# Designing a minibinder against FlbT

The target is the flagellar biosynthesis repressor FlbT from Brevundimonas: MCEGTPRVSESRGLASNGTINRSGSSCRKETTVSLLIWLKPGEEVMVNGARIANPHPHKIRLLFNNQVRVLRERDRFELPADPSPGERLYFEAMLLSGGDMAGSEARLAKAIAAYAPPPSVAAADDDAIDQALCKVEHYAQAGQFYDAMVAARSLIALEDAHHHLLPRRV

The starting binder has 83 residues: MKEVEIVFDIKDFPFKKLKKGEEKEKNFKLKDDYLVKVKLIKTEEGENKLIVEAYNPKGEEIGEIVFSNIKDEIDREVKVKIE

Predicted structure:
Amino acid sequence: MCEGTPRVSESRGLASNGTINRSGSSCRKETTVSLLIWLKPGEEVMVNGARIANPHPHKIRLLFNNQVRVLRERDRFELPADPSPGERLYFEAMLLSGGDMAGSEARLAKAIAAYAPPPSVAAADDDAIDQALCKVEHYAQAGQFYDAMVAARSLIALEDAHHHLLPRRV
Amino acid sequence: MKEVEIVFDIKDFPFKKLKKGEEKEKNFKLKDDYLVKVKLIKTEEGENKLIVEAYNPKGEEIGEIVFSNIKDEIDREVKVKIE
């Protein structure tokens, strides 16, 4: 019977880019990319499609030493019953960005191809719409779904012109 | 506050062998009398959950984490640090 064996280890710093401020061009050695995620009590994060929750009253620290797709709680979006075209693009890119099993590259590609700006979009914004849509398509084709998700946020802002003054989420 | 870092590979916990509604618990004694309890759960709906609880030498719970939506076969290592 195989079992996972927990280990107690000393704390270590995150892998980071090399420093250039001291002895010239020496880069730090990075053999494993680590991602550090703090989870406050009651917070949830999705990592490679798995939901990870902290129900404990103290914050915890997650460290990943492998390549991961992450969807943080602040980027989570529930698709409304009558979504705008930009909201649909965001939602499909969001699923792929977190590695959710419900994500579909084919569905995202189909939604991109079918995109039409809603009638509320001012004609003066047509160029900005085209640029944002091109970014969504570019990043989706490259498999960079977080970047596609961010680009789709710009489409949503343009679709709702009064919301381009919205506060930053982060 | 002392940090307790737990490194485990979820694929070492055989969710394939769990029946719906079944759970199993494994306990790991660590240095300095720290204890980690790992509970493997397959819900009635077939969803896999992993619950990790850490206890200090006094028996007080110092951390808990819940993994859900886990596939029967997972090929990735996850490090968890509990403070």
């Amino acid at each position: 019977m195989c079992e996972g064996t927990p280990r107690v280890s000393e704390s270590r710093g995150l892998a980071s880019n090399g420093t250039i401020n001291r002895s010239g061009s020496s880069c730090r050695k990075e053999t494993t990319v680590s991602l550090l995620i703090w989870l406050k009590p009651g917070e949830e994060v999705m990592v490679n499609g798995a939901r990870i929750a902290n129900p404990h009253p103290h914050k915890i620290r997650l460290l990943f030493n492998n390549q991961v797709r992450v969807l943080r709680e602040r980027d989570r979006f529930e698709l409304p019953a009558d979504p705008s075209p930009g909201e649909r693009l965001y939602f499909e890119a969001m699923l792929l960005s977190g590695g959710d099993m419900a994500g579909s590259e084919a569905r995202l590609a189909k939604a991109i191809a079918a995109y039409a700006p809603p009638p509320s979009v001012a004609a003066a914004d047509d160029d900005a719409i085209d640029q944002a849509l091109c970014k969504v398509e570019h990043y989706a084709q490259a498999g960079q779904f977080y970047d596609a998700m961010v680009a789709a946020r710009s489409l949503i802002a343009l679709e709702d012109a009064h919301h381009h003054l919205l506060p930053r989420r982060v | 506050m002392k940090e307790v870092e737990i490194v485990f590979d979820i694929k070492d916990f055989p969710f394939k062998k769990l029946k719906k509604g079944e759970e199993k618990e494994k306990n790991f004694k660590l240095k300095d009398d720290y204890l980690v309890k790992v509970k493997l759960i397959k819900t009635e709906e077939g969803e896999n959950k992993l619950i990790v609880e850490a206890y200090n030498p006094k028996g007080e719970e110092i951390g808990e984490i819940v993994f859900s939506n886990i596939k029967d076969e997972i090929d990735r290592e996850v490090k968890v640090k509990i403070e």

The site spans two parts of the target: its N-terminal stretch, M1 to R12, and the strands and loops from V47 to V68, with D100 and A102 also close by. All structures and outcomes here come from computer prediction, and none has been measured.

Each candidate is made from the incumbent, the best design so far, and compared with it. Residues belong to the binder unless marked as the target's. The first incumbent is the starting design, which cannot be placed on FlbT with confidence.

## The middle strands and loops

With V36→F/E61→R/S68→E, predicted affinity is lower. The replacements enlarge a side chain on strand 3, reverse a charge in a loop and add an acid to strand 5. Neither design has a reliable pose, so contacts cannot explain the decline.

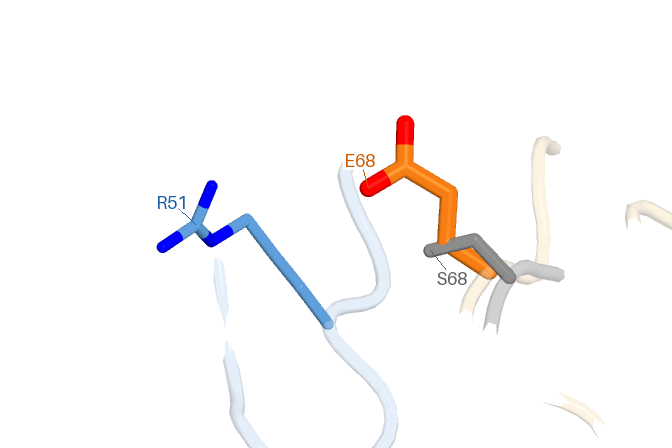
S68→E near target R51, with the old binder laid onto the new pose, the old side chain in gray, the new one in orange and the target in blue. Throughout, dashed lines are the polar contacts of just the one model drawn; some don't hold up in repeat predictions, and the text doesn't count them.

F13→Y/L30→V leaves predicted affinity about the same. A loop aromatic gains a hydroxyl and a strand 2 side chain shortens, but the binder's placement is still uncertain. The starting design stays.

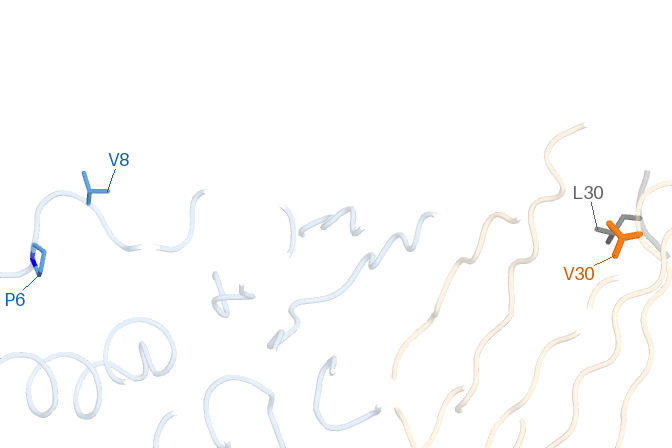
L30→V with target P6 and V8.

## Strands 1 and 6

V4→L/I6→L/R76→L is expected to be a far stronger binder, and becomes the incumbent. There is now a confident pose. On strand 1, L6 rests against target V8, while L4 has no lasting contact. On strand 6, L76 lies against target V47 and F64. Leucine plausibly suits this nonpolar patch better than arginine, whose charge is costly to bury, although the gain cannot be assigned to any one replacement.

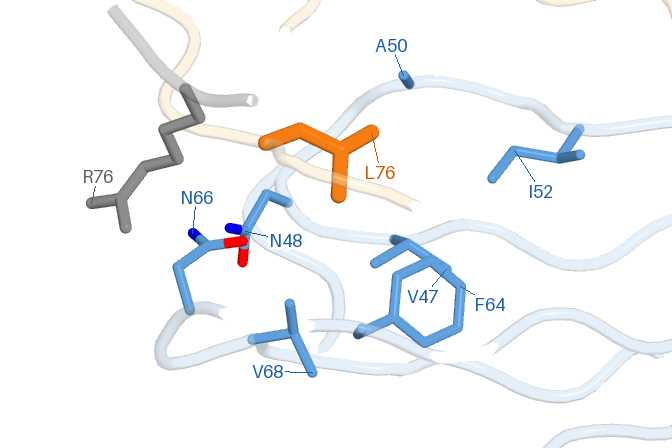
R76→L among target V47, A50, I52 and F64.

Predicted affinity hardly changes with E5→Q/F67→M/K81→E. On strand 6, K81 sits near the like charge of target R61; E81 makes a salt bridge with it and keeps the backbone hydrogen bond. On strand 5, M67 touches target I52 as phenylalanine does. However, the pose shifts, Q5 lacks the backbone bond from E5 to target S9, and L6 leaves target V8. Gains and losses may cancel, and the incumbent stays.

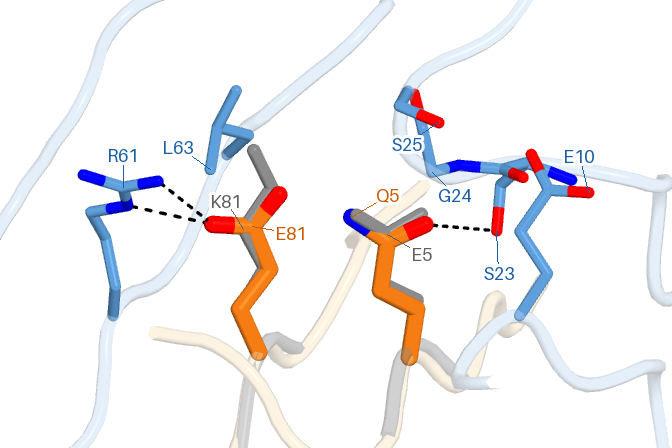
E5→Q and K81→E with target E10, R61 and L63, the old binder laid onto the new pose.

V7→I/K31→F/L76→F is expected to bind about as well as the incumbent and is not adopted. F76 adds target A50 to the leucine's partners, and F31 on strand 2 reaches target V8, where K31 only grazes target E10. Meanwhile I7 loses the backbone bond that V7 makes with target R7, and E77 loses its salt bridge to that arginine. The extra nonpolar contact may simply offset these losses.

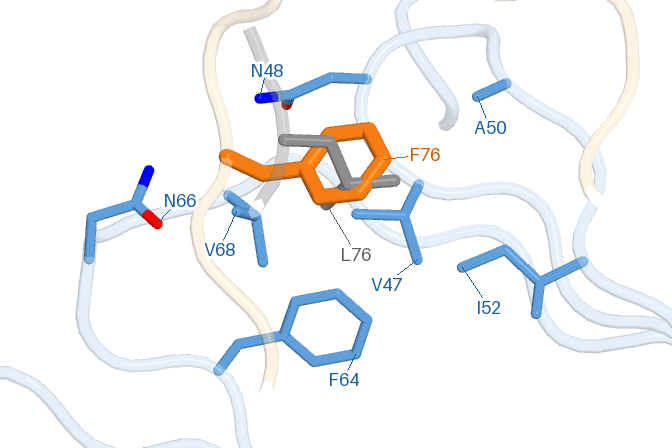
L76→F among target V47, A50 and F64.

For E5→Q/E64→K/I74→L, predicted affinity is essentially unchanged. Q5 keeps the backbone bond to target S9 this time, so glutamine itself does not preclude it. Position 64 on strand 5 touches target P55 with either charge, and loop residue L74 retains the isoleucine's contact with target A50 while adding target N48. These positions appear to have some latitude, but nothing is carried forward.

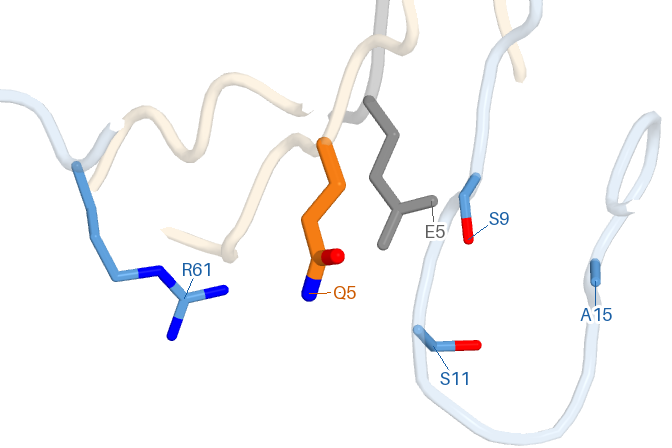
E5→Q beside target S9 and S11.

## Strands 5 and 6 and the target's middle strands

E5→D/I65→H/I74→K gives a far lower predicted affinity. The confident pose disappears. In the incumbent, E5 pairs with target S9, I65 on strand 5 nestles against target I52 and I60, and I74 touches target A50. Putting polar histidine and charged lysine against nonpolar partners is a likely cause, though the shorter acid at position 5 could contribute.

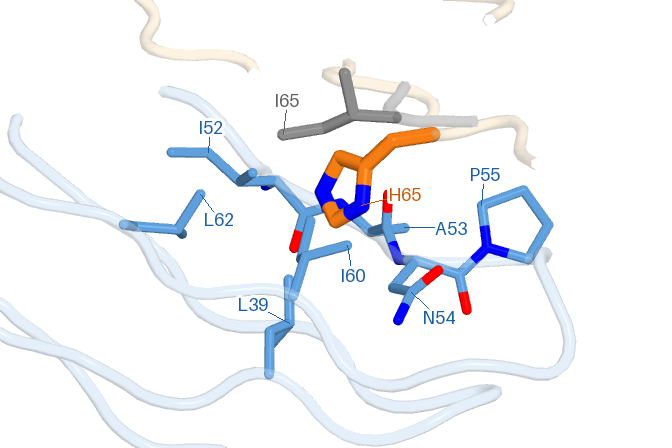
I65→H near target I52 and I60, with the candidate laid onto the earlier design's pose.

F67→R/I82→Y is expected to be a much weaker binder. It too cannot be placed reliably. Arginine puts a charge where F67 covers target I52, a contact that nonpolar methionine preserves. That mismatch is a reasonable suspect, but tyrosine also adds bulk on strand 6, where I82 only brushes target I60.

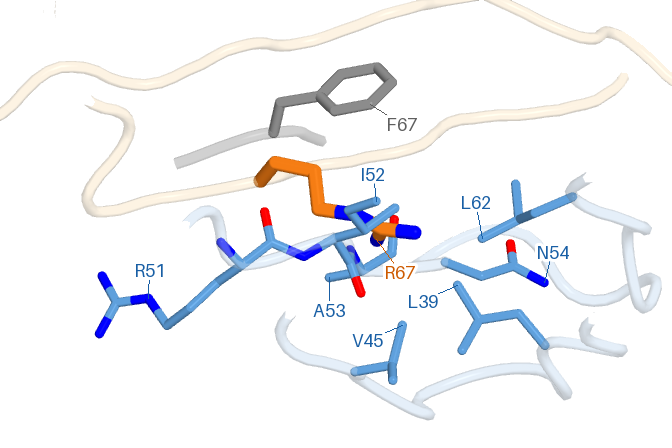
F67→R near target R51 and I52, with the candidate laid onto the earlier design's pose.

With L40→I/V80→I, predicted affinity is higher, and this candidate takes over as incumbent. Position 40, on strand 3, has no persistent target contact before or after. Position 80, on strand 6, lies against target L62 in both designs, and K71 loses its contact with target M101. Isoleucine's extra carbon might fit more snugly against target L62, or position 40 might act through the binder's fold, but the contacts do not settle it.

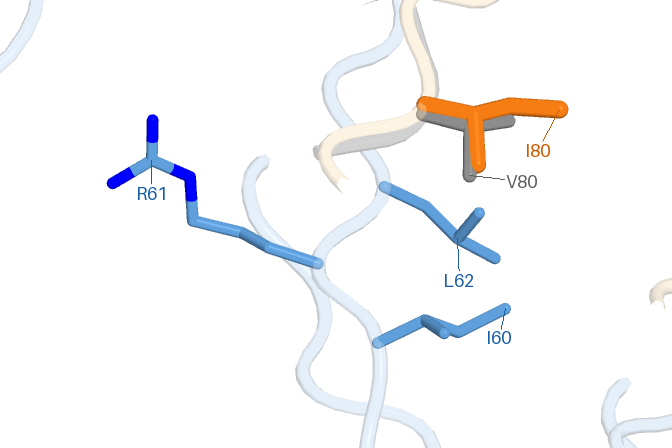
V80→I with target I60, R61 and L62.

E61→T/G63→Q/E64→F lowers predicted affinity and is set aside. T61 still touches target H56, Q63 only skims target H56 and I60, and F64 adds target H56 to the existing contact with target P55. The contacts do not account for the decline, a reminder that touching more of the target need not help.

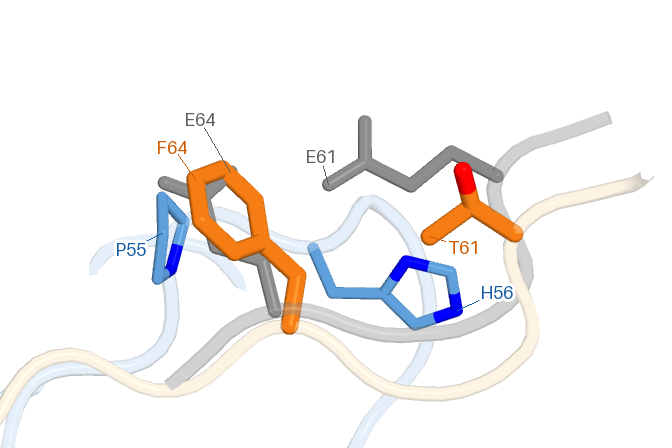
E64→F and E61→T beside target P55 and H56.

V66→L/F67→Y is expected to bind far more weakly. On strand 5, L66 keeps the backbone bond to target A53 but loses the valine's contact with target P55, while Y67 still meets target I52. The pose shifts, and strand 1 comes loose: L6, V7 and F8 lose target V8, R7 and P6, respectively. A poorer fit on strand 5 may therefore disturb the other half of the interface, though either replacement could be responsible.

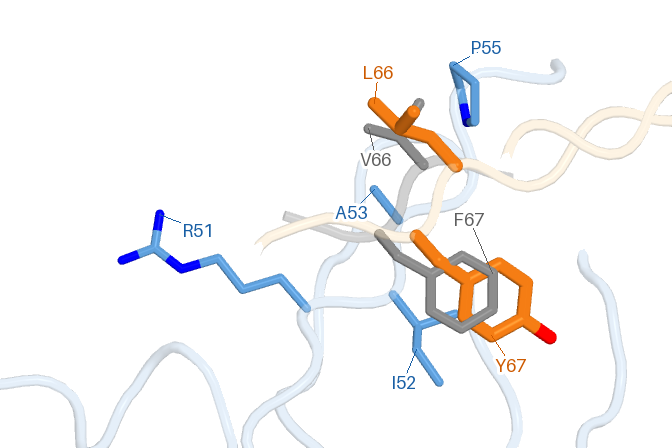
V66→L and F67→Y with target I52, A53 and P55.

## The target's N-terminal stretch and the patch at V47 and F64

Predicted affinity falls with F13→N/L30→V. V30 retains the leucine's contact with target V8, whereas N13 loses the hold that the F13 ring has on target G4. Glycine exposes backbone that a flat ring can cover, which makes position 13 the likelier cause. The earlier neutral candidate with L30→V offers little support, since it had no reliable pose.

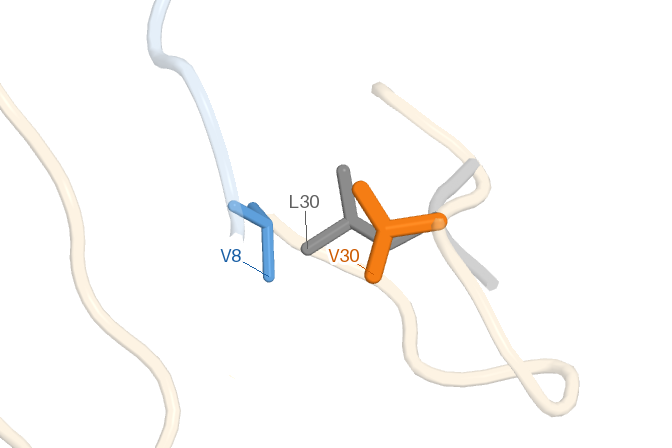
L30→V beside target V8.

I74→K/L76→A/I80→F is expected to be a far weaker binder. None of the new side chains holds a steady contact. I74's light touch on target N48 and A50 is gone, as is the packing of L76 on target V47 and F64 and of I80 on target L62. Backbone bonds from D75 to target N48 and from E77 to target N65 also vanish. Alanine is probably too short and phenylalanine may fit poorly, loosening strand 6, but their effects cannot be separated from the lysine's.

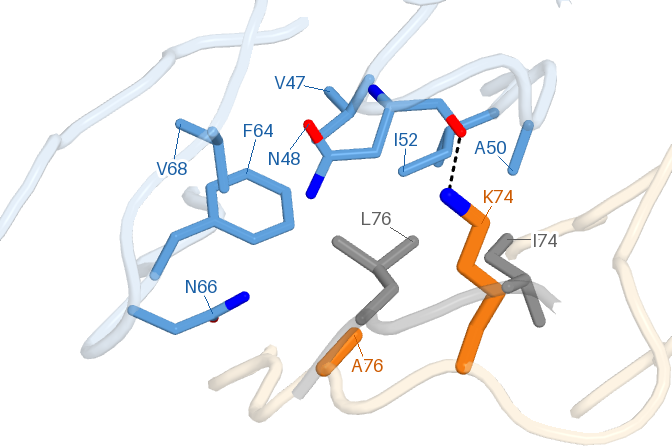
L76→A and I74→K with target V47, N48, A50 and F64.

L6→V/V66→F/L76→M has a lower predicted affinity. M76 preserves the contacts with target V47 and F64, and F66 those with target A53 and P55. The shorter V6 no longer reaches target V8, while F13 and F28 release target G4 and T5. This suggests a looser grip on the target's N-terminal stretch, although N69 also loses its hydrogen bond to target D100.

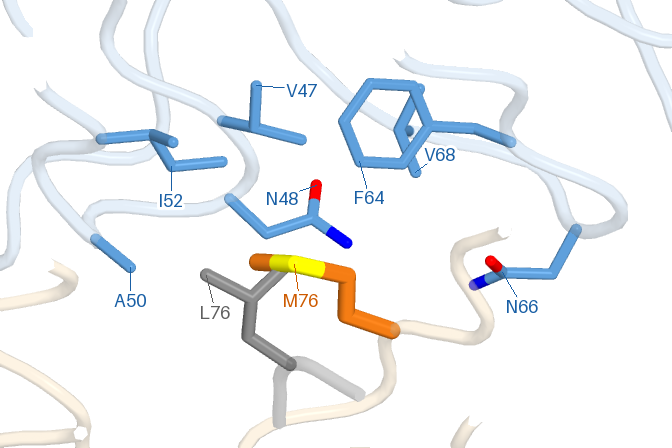
L76→M among target V47, A50 and F64.

A weaker binder is expected from L6→H/D12→N/D32→L. In the loops, L32 removes an acid from beside target E10, and N12 gives up only a faint contact with target E3 and G4. Polar H6 loses target V8, the pose shifts, and V7, F8 and F13 lose target R7, P6 and G4, respectively. Any relief of charge repulsion seems too small to compensate.

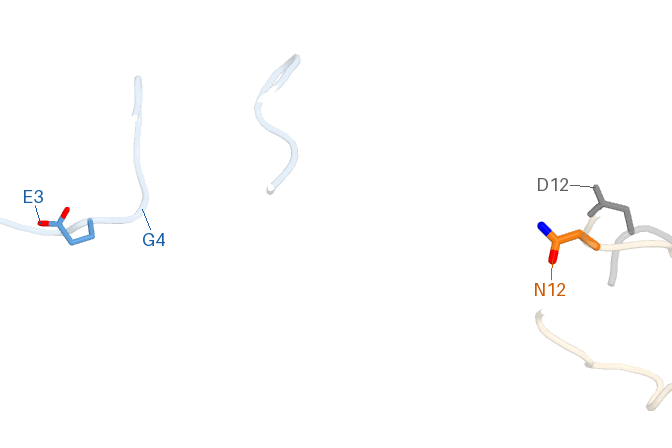
D12→N near target E3 and G4.

With L6→F/F28→A, predicted affinity drops. F6 fails to keep the contact with target V8, so being large and nonpolar is apparently not enough here. On strand 2, A28 lacks the ring that covers target T5 and P6. E5 gains a salt bridge with target R61, but the lost packing probably matters more.

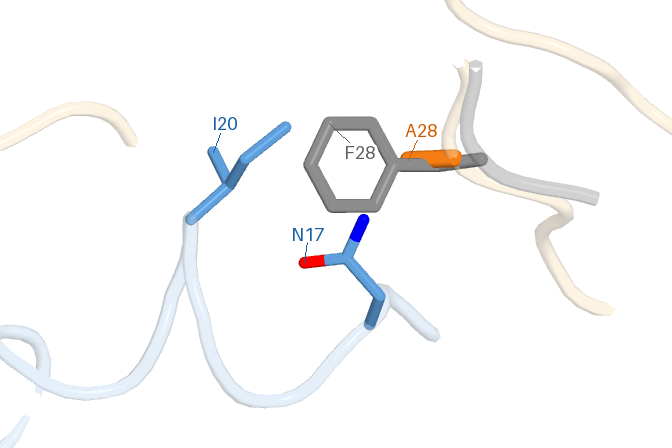
F28→A with target N17 and I20, the old binder laid onto the new pose.

V66→S/L76→F is expected to be a weaker binder. S66 keeps the backbone bond to target A53 but loses target P55, and N69 loses its bond to target D100. F76 spreads across target V47, A50, I52 and F64. Because L76→F also appears in a neutral candidate, suspicion falls on serine, which is smaller, more polar and less suited to a strand than valine.

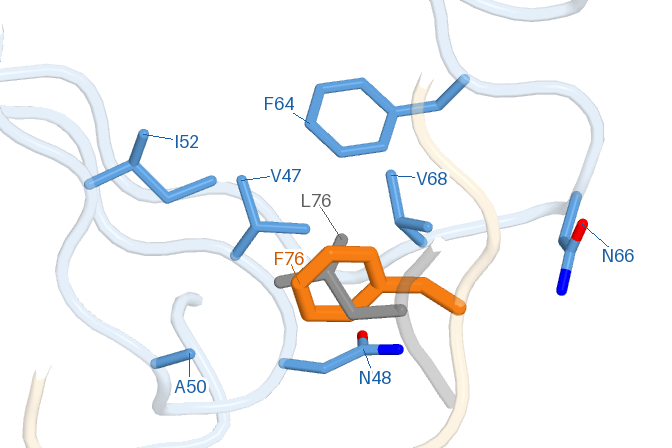
L76→F among target V47, A50, I52 and F64.

## What FlbT wants from a binder

The best design carries V4→L/I6→L/L40→I/R76→L/V80→I. It has a confident modelled interface and is expected to be a far stronger binder than the start.

Its sequence is: MKELELVFDIKDFPFKKLKKGEEKEKNFKLKDDYLVKVKIIKTEEGENKLIVEAYNPKGEEIGEIVFSNIKDEIDLEVKIKIE

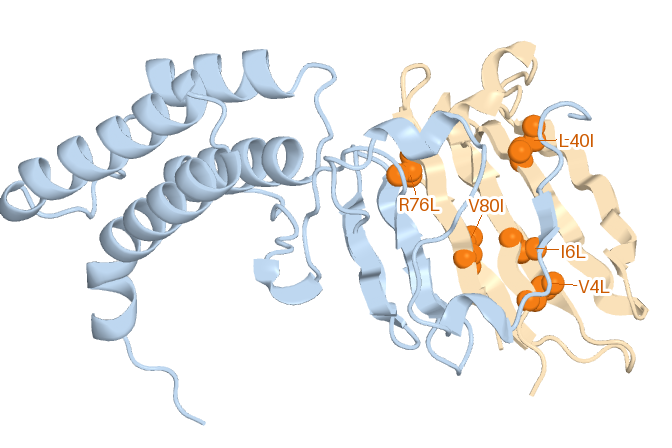
The whole final complex, with the target in pale blue, the binder in pale orange and the side chains that differ from the start as orange spheres.

The predictions favor a binder that pairs with the target's strands through backbone hydrogen bonds. E5 and V7 pair with target S9 and R7; V66 and S68 with target A53 and R51; and E77, K79 and K81 with target N65, L63 and R61.

Around those bonds, they favor nonpolar side chains of fitting size. L76 covers target V47 and F64, with V78 and I80 against target L62. I65 and F67 cover target I52, and V66 meets target P55. Along the target's N-terminal stretch, L6 and L30 meet V8, and the rings of binder F8, F13 and F28 cover the target from G4 to P6. Phenylalanine at 76, methionine at 67 and either charge at 64 or 81 each appear in a neutral candidate.

The predictions argue against polar or charged side chains at 65, 67 and 74, and against trimming 13, 28 or 76. Every candidate that replaces L6 or V66 also has lower predicted affinity. Since replacements always come in groups, these preferences remain inferences. An added salt bridge or a wider contact appears to offer little when it comes at the expense of existing strand pairing and packing.